The target is a thioesterase domain-containing protein from Saccharomycetales.

Target sequence: MGKHNHRPRLYDFPFTKTIDSRWSDIDRYGHLNNTVYYVLYDALINSYYTAHCGWDPADASQQIGLVVSSATDYFDIVDGFPHPITLGLAVTKLGNSSVEFKIGVFQGAKDQQGIVNSYDTAKAIGKFVHVFVDRSTNKTNPNGLSPNLRNGLVKILKEKPNL

Starting minibinder: MEELLEELEEEFLEHMERQIEFMEEAMERPGGGNVVMVLRLIRNGKVVYMSRARVSDFEDREELREFVRHVYREALRRLREVLEEEEEEEQ

Predicted structure:
């Protein structure tokens, strides 16, 4: 009951990225369109894969089946274009063949020194799951995530508190 | 190989339970009725199965749970069909 009132802050996310919003992403009121959140999560996650996990989506040998599940919980309005948006990314569960991400969506305004307020409270929280599906004869990773994927994903894992 | 497929299916169903929890928690909060789940099975860049559920479409946790379980099991069934089709093409 009580934990439902505690919203994540930017400092809770080990990986963050600030992006320019796009004119095409706003509704008639200038707010970030709800249909865009999935696109932002997908882009953020794939950006992390390519930057930190040795992933190349153009490599046909890496194009394996995926089961993708997502959900978004909305708390406050996000102003879109021309305002920047800051996204936070964490892995909350890392399995043998799968990864669950939590994404925080923040307005991401910068101060005069160009610093985004790390105590900012998420305006939306997304949950995004990839399950990597291989055929029984697939040779790339019959037992789950590749070492490169796993090694990069572990760097942002927040499943348990530090001892 | 069959052990690897079984393990994958177990992980898939584990994520189903975590998805149910996420949506049930939203059901308990004012405004949580706007939460939407989207489940996609993507193979070779194509969506071969898709389902969507909004928390507000359900009257109680049991109805929501039953629907999400149905959707995930249908996705798993479709996955098996796709994998069987690809195996036949390799022959």
């Amino acid at each position: 009951m009580g934990k439902h009132n505690h919203r994540p802050r930017l400092y809770d996310f080990p990986f963050t990225k600030t992006i320019d919003s796009r004119w095409s992403d706003i509704d008639r009121y200038g707010h970030l369109n709800n249909t865009v959140y999935y696109v932002l999560y997908d882009a953020l996650i794939n950006s992390y894969y390519t930057a930190h996990c040795g992933w190349d989506p153009a490599d046909a040998s890496q194009q394996i089946g995926l089961v993708v599940s997502s959900a978004t919980d909305y708390f406050d309005i996000v102003d879109g274009f021309p305002h920047p948006i800051t996204l936070g990314l964490a892995v909350t569960k890392l399995g043998n063949s799968s990864v669950e991400f939590k994404i925080g969506v923040f307005q991401g305004a910068k101060d005069q020194q160009g610093i985004v307020n790390s105590y900012d409270t998420a305006k939306a929280i997304g949950k995004f799951v990839h399950v990597f599906v291989d055929r029984s004869t697939n040779k790339t990773n019959p037992n789950g995530l590749s070492p490169n994927l796993r090694n990069g994903l572990v760097k942002i894992l927040k499943e348990k508190p530090n001892l | 190989m069959e052990e690897l497929l079984e393990e994958l299916e177990e992980e898939f169903l584990e994520h189903m339970e975590r998805q149910i929890e996420f949506m049930e928690e939203a059901m308990e909060r004012p405004g949580g009725g706007n939460v939407v789940m989207v489940l996609r099975l993507i193979r070779n860049g194509k969506v071969v199965y898709m389902s969507r559920a909004r928390v507000s479409d359900f009257e109680d946790r049991e109805e929501l749970r039953e629907f999400v379980r149905h959707v995930y099991r249908e996705a798993l069934r479709r996955l098996r069909e796709v994998l069987e089709e690809e195996e036949e093409e390799e022959q």

All structures, and all verdicts on binding, are computed rather than measured.

## Design 1

Problem: What does Q19D + E86M, one substitution in each binder helix, do?

Solution: Predicted affinity rises, and this becomes the template, the base for further substitutions. Q19 hydrogen-bonds to target K127; D19 makes a salt bridge there and a hydrogen bond to target S69. M86 loses a marginal contact, while binder R18 and L41 gain contacts. The charge pair may help, but its effect is not isolated.

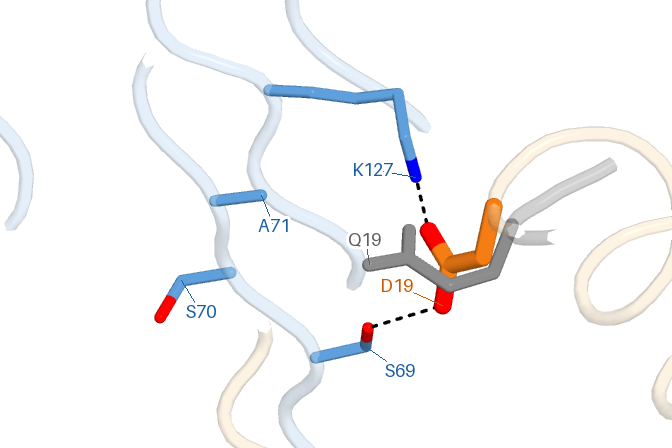
Q19D near target S69 and K127, with the old side chain gray, the new orange and target residues blue. Here and below, any dashes link polar atoms that lie close in one sampled model; the text goes by what most predictions agree on, which may be fewer bonds.

## Design 2

Problem: How does E25R + E28R + V36E, in helix 1 and strand 1, fare?

Solution: It outperforms the template in silico and replaces it. Both arginines newly graze target H4, E36 remains as peripheral as the valine, and binder L83 loosens against target V133. These contacts do not explain the gain.

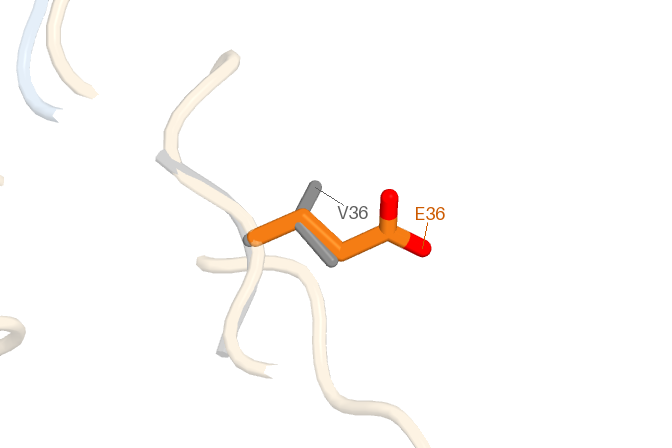
V36E, with no target residue near enough to draw.

## Design 3

Problem: What follows from E11L + E14R + D19E + R29L, in helix 1 and a loop?

Solution: Predicted affinity falls sharply, and no reliable pose emerges. In the template, E11 hydrogen-bonds to the backbone of target N96, S97 and S98, and R29 pairs with target D73. Leucine can do neither, a plausible cause among four changes.

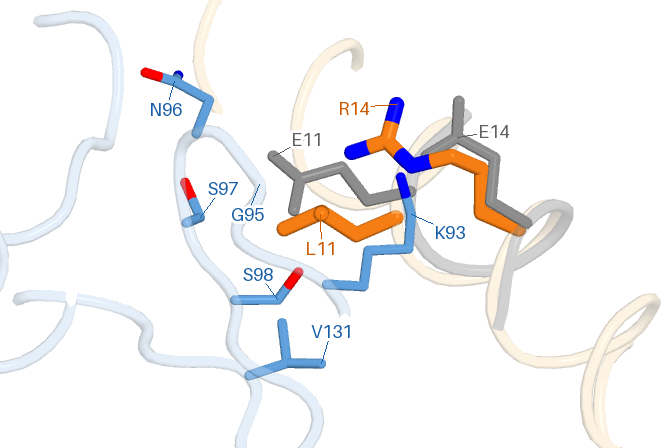
E11L + E14R overlaid on the template pose, near target K93 and N96 to S98.

## Design 4

Problem: Does R40L + E87D, in strand 1 and helix 2, help or hurt?

Solution: It badly underperforms in silico, leaving the binder's placement uncertain. R40 bonds to target V68 through its backbone, and E87 only brushes target N138, so the contacts offer no clear explanation.

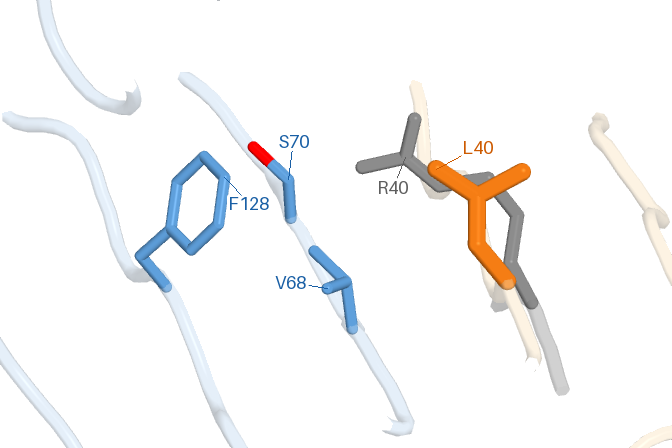
R40L beside target V68, S70 and F128.

## Design 5

Problem: What happens with E7N + F12H + L83V in the helices?

Solution: The set is predicted to destabilize the complex. F12 rests against target V67, whereas the more polar H12 finds no lasting partner. N7 and V83 shed faint contacts, and binder R25 nears the like-charged target K102. Lost hydrophobic packing may contribute.

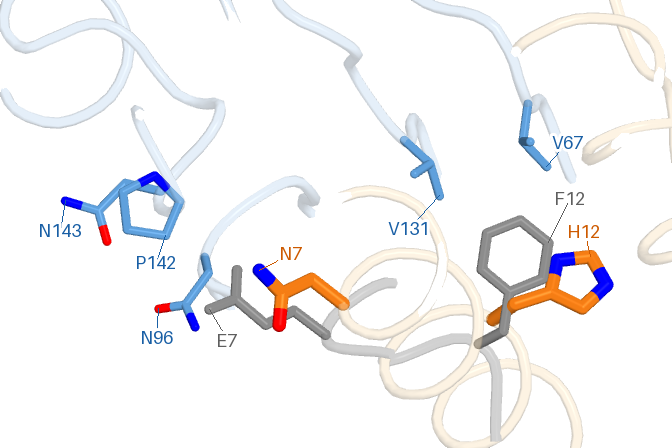
E7N + F12H near target V67, N96 and P142.

## Design 6

Problem: How does A26D + R29Y + M86E, in both helices and a loop, compare?

Solution: Predicted affinity drops steeply. Y29 loses arginine's salt bridge to target D73, hydrogen bond to the Y74 backbone and packing against F75. D26 puts a negative charge beside that same aspartate. These changes probably outweigh E86's new salt bridge to target R135.

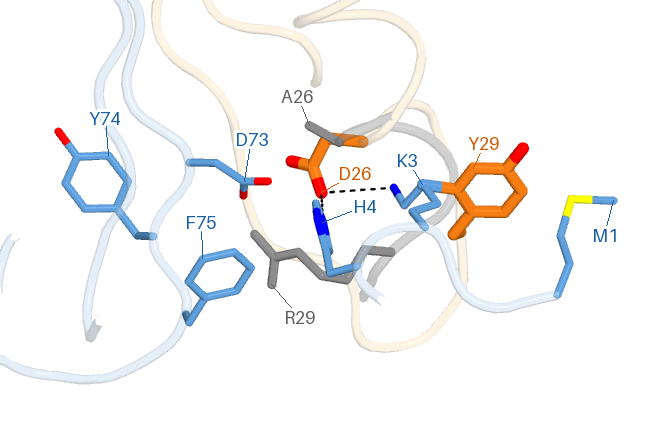
A26D + R29Y near target D73, Y74 and F75.

## Design 7

Problem: What comes of L41K + I42E + N44D, around the end of strand 1?

Solution: It strongly underperforms in silico, without a dependable pose. In the template, I42 pairs its backbone with target L66, L41 skims target L66 and V67, and N44 grazes target Q63. Charges may suit this nonpolar stretch poorly.

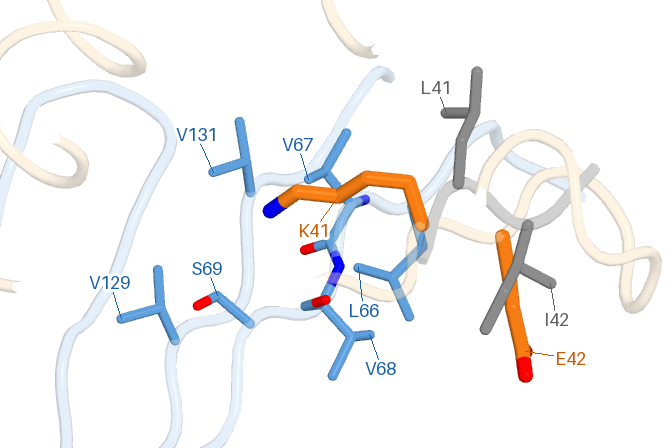
L41K + I42E overlaid on the template pose, along target L66 to S69.

## Design 8

Problem: Where does E11A + R28Q + L83Q, all helical, lead?

Solution: Predicted affinity plunges, and the binder cannot be placed reliably. R28 and L83 hardly reach the target, so suspicion falls on position 11, where alanine cannot reproduce glutamate's hydrogen bonds.

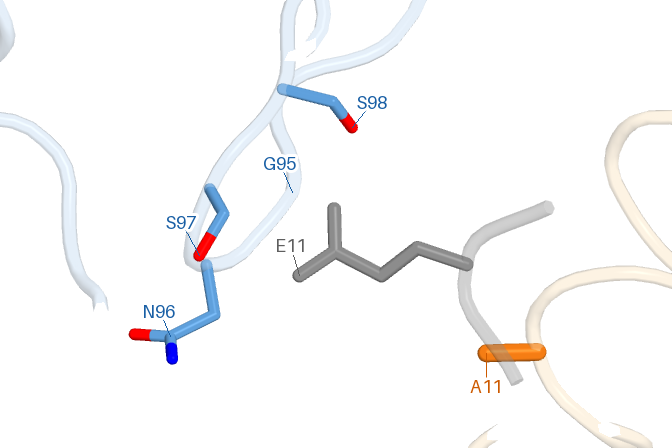
E11A overlaid on the template pose, beside target G95 to S98.

## Design 9

Problem: What is the effect of R25E + V38I + E87A + E90A, across the helices and strand 1?

Solution: It underperforms the template in silico. I38 keeps the backbone bond to target S70 and adds packing against target Y38. However, A90 loses a hydrogen bond to target N138, and E25 no longer grazes target H4. No single cause stands out.

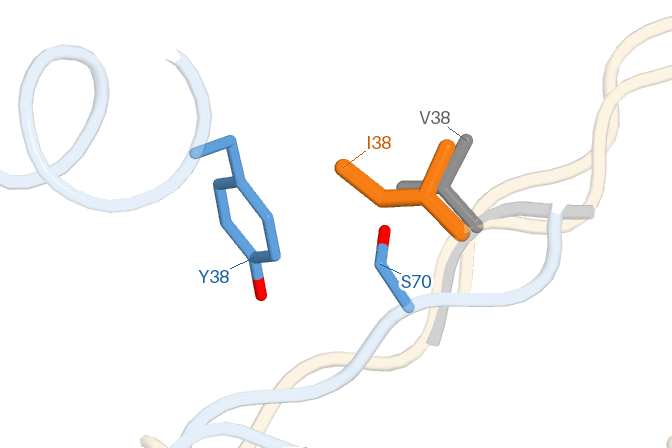
V38I with target Y38 and S70.

## Design 10

Problem: How does the binder respond to H15E + D19Y + R28S + Y72T in its helices?

Solution: Severe destabilization of the complex is predicted, with no trustworthy pose. H15 normally hydrogen-bonds to target S98 and lies against V129, while D19 links target S69 and K127. A new charge and a bulky ring may disrupt these sites; the other two positions make little contact.

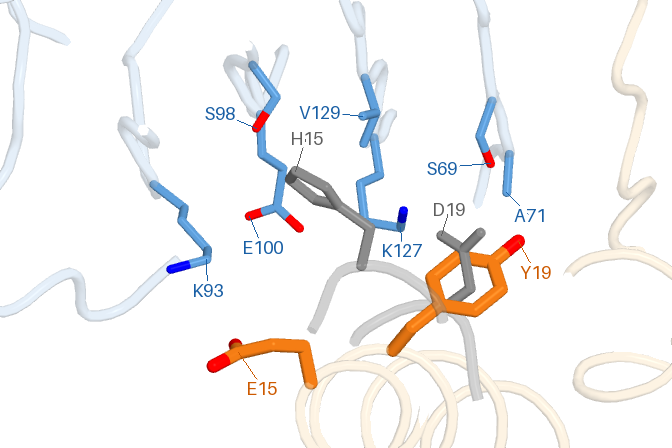
H15E + D19Y overlaid on the template pose, near target S69, S98, K127 and V129.

## Design 11

Problem: What about D19F + R40E, in helix 1 and strand 1?

Solution: Predicted affinity falls a long way, and the pose is unresolved. Phenylalanine cannot make D19's polar bonds to target S69 and K127, though the charge reversal opposite target V68 could also matter.

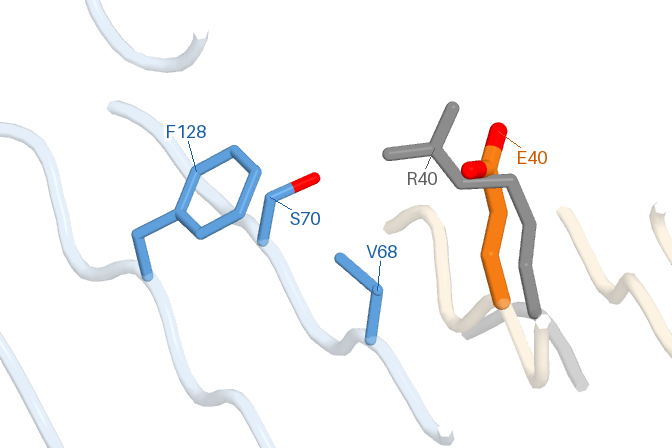
R40E overlaid on the template pose, near target V68, S70 and F128.

## Design 12

Problem: How does L8I + E11P + F22Y + L41E, also in helix 1 and strand 1, perform?

Solution: It underperforms heavily in silico and has no credible placement. Proline removes E11's hydrogen-bonding group and may distort the helix. F22, nestled against target A71 to D73, K102 and K127, also gains a hydroxyl that might not fit.

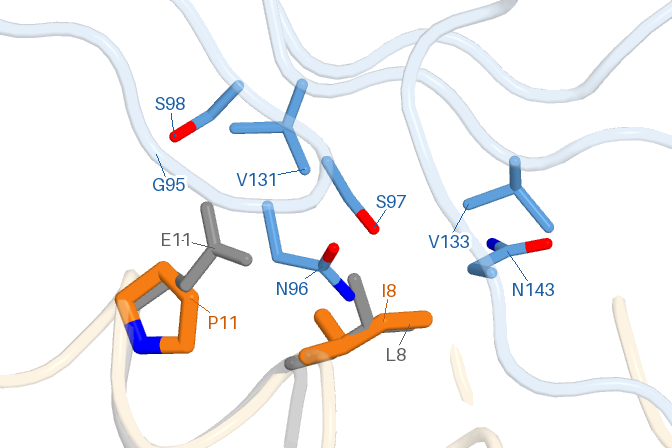
L8I + E11P overlaid on the template pose, near target G95 to S98 and V131.

## Design 13

Problem: What does the helix and strand pair H15E + L41N do?

Solution: It is predicted to destabilize the complex greatly, leaving no convincing pose. Glutamate replaces the ring that meets target S98 and V129, and asparagine brings polarity near target L66 and V67. Either could be responsible.

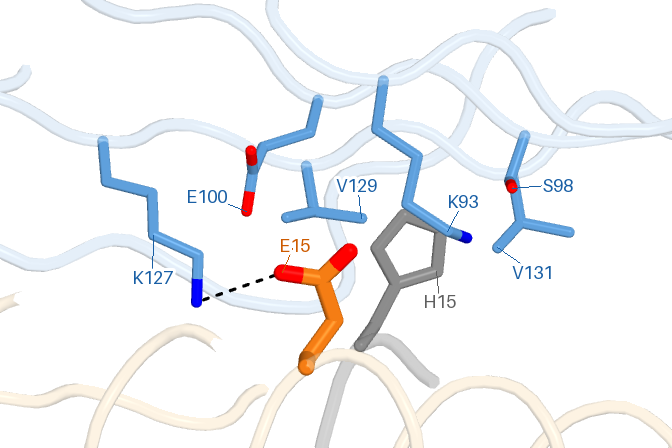
H15E among target K93, S98, E100 and V129.

## Design 14

Problem: What results from D19Q + V35A + E36V + R40K, spanning helix 1, a loop and strand 1?

Solution: Predicted affinity rises, making this the template. The restored Q19 trades the salt bridge for hydrogen bonds to target S69, K127 and the S70 backbone. The restored V36, a good strand former, pairs with the backbone of target T72 and leans on Y74. A35 keeps its packing against target D73 but not T72, and K40 retains the backbone bond to target V68. Longer strand pairing and a wider polar network may share the credit.

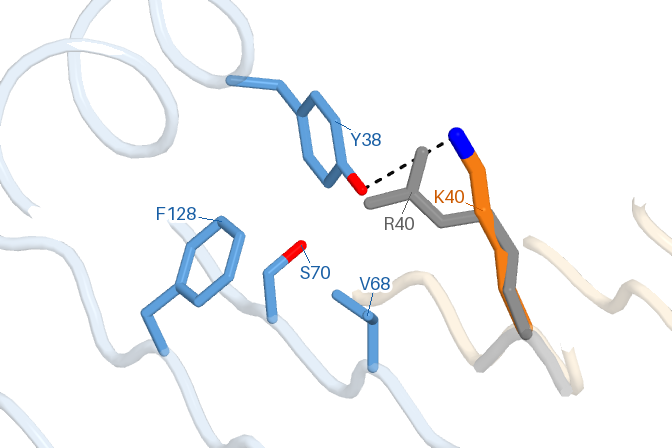
R40K near target Y38, V68, S70 and F128.

## Design 15

Problem: How does E11T + R18H + F22W + R29F, in helix 1 and the following loop, fare?

Solution: Predicted affinity falls drastically, with no reliable pose. E11's hydrogen bonds, F22's packing and the salt bridges from R18 and R29 to target E100 and D73 are all at risk, so blame cannot be assigned.

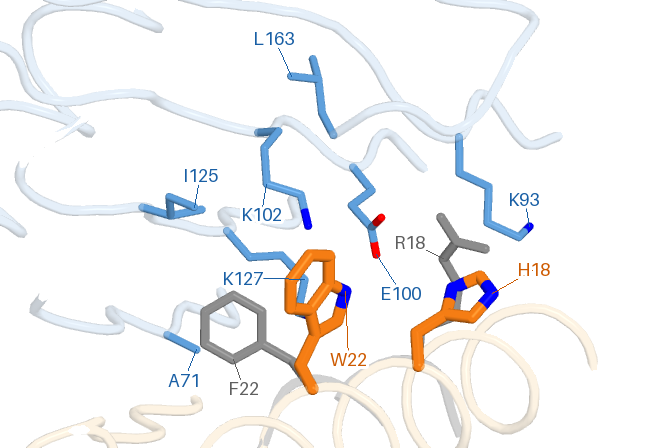
R18H + F22W overlaid on the template pose, near target A71, E100 and K127.

## Design 16

Problem: What follows from F22W + R29E + L39V, in helix, loop and strand respectively?

Solution: It underperforms by a wide margin in silico, and the binder shifts. W22 holds target A71 to D73 but loses I125 and K127. E29 loses arginine's contacts, plausibly repelled by target D73. V39 still meets target S69.

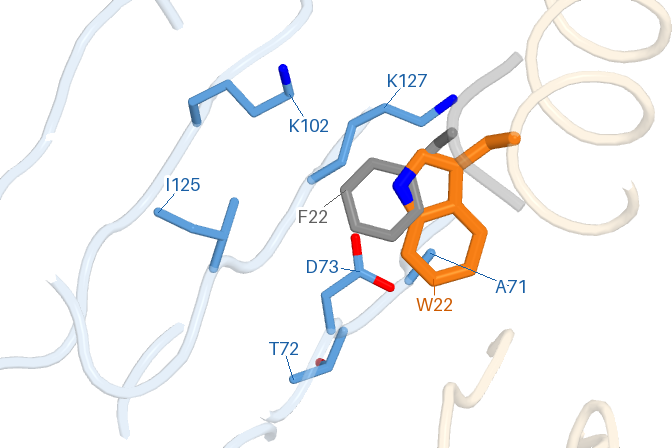
F22W among target A71 to D73, I125 and K127.

## Design 17

Problem: Does R18L + R29K, in helix 1 and the loop, help or hurt?

Solution: Major destabilization of the complex is predicted, and the pose is uncertain. Leucine cannot keep R18's salt bridge to target E100. Lysine preserves R29's charge but lacks its flat guanidinium group, which may suit target D73 to F75.

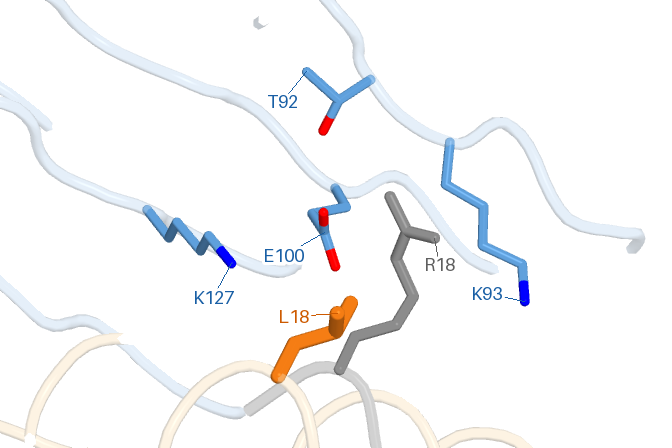
R18L near target T92, K93, E100 and K127.

## Design 18

Problem: What happens with L8F + E11K + I42T, in helix 1 and strand 1?

Solution: Predicted affinity drops sharply, without a dependable pose. L8 makes only light contact, and I42 bonds to target L66 through its backbone. The likeliest culprit is K11, which cannot accept hydrogen bonds from the target backbone as glutamate can.

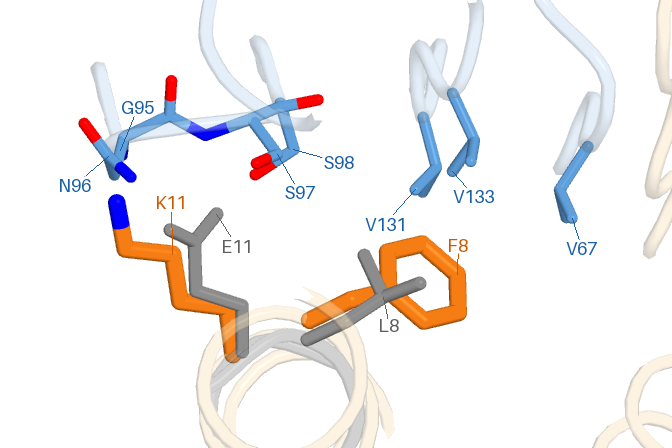
L8F + E11K overlaid on the template pose, near target G95 to S98 and V131.

## What the predictions favor

Design 14 is the best overall and far outperforms the start in silico, with a confidently modelled interface. Its net substitutions are E25R + E28R + V35A + R40K + E86M.

Final sequence: MEELLEELEEEFLEHMERQIEFMERAMRRPGGGNAVMVLKLIRNGKVVYMSRARVSDFEDREELREFVRHVYREALRRLREVLEEMEEEEQ

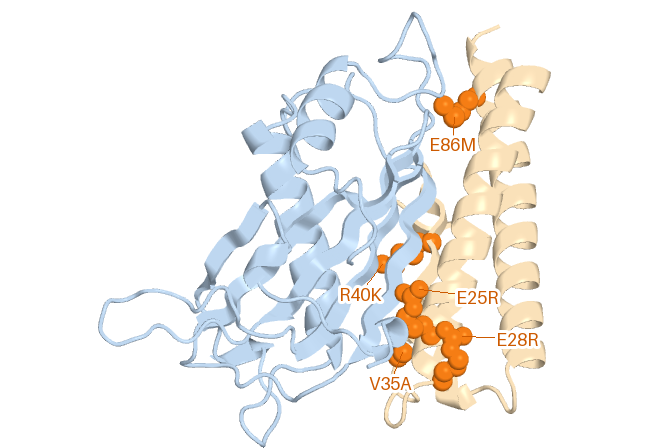
The final complex, with the target pale blue, the binder pale orange and side chains that differ from the start as orange spheres.

Because substitutions always come in groups, preferences at single positions are inferences. Along helix 1, the predictions favor glutamate at 11 for target N96 to S98, histidine at 15 for target S98 and V129, and arginine at 18 for target E100. Position 19 suits glutamine or aspartate, bonding to target S69 and K127. Phenylalanines at 12 and 22 supply packing, and arginine at loop position 29 engages target D73 to F75.

They also favor a strand whose positions 36, 38, 40 and 42 pair with the backbones of target T72, S70, V68 and L66, with a positive side chain at 40 and nonpolar ones at 41 and 42. They argue against replacing binder E11 or R29, placing acids at 26 or 29 near target D73, putting aromatic rings at 19, or making the end of the strand polar.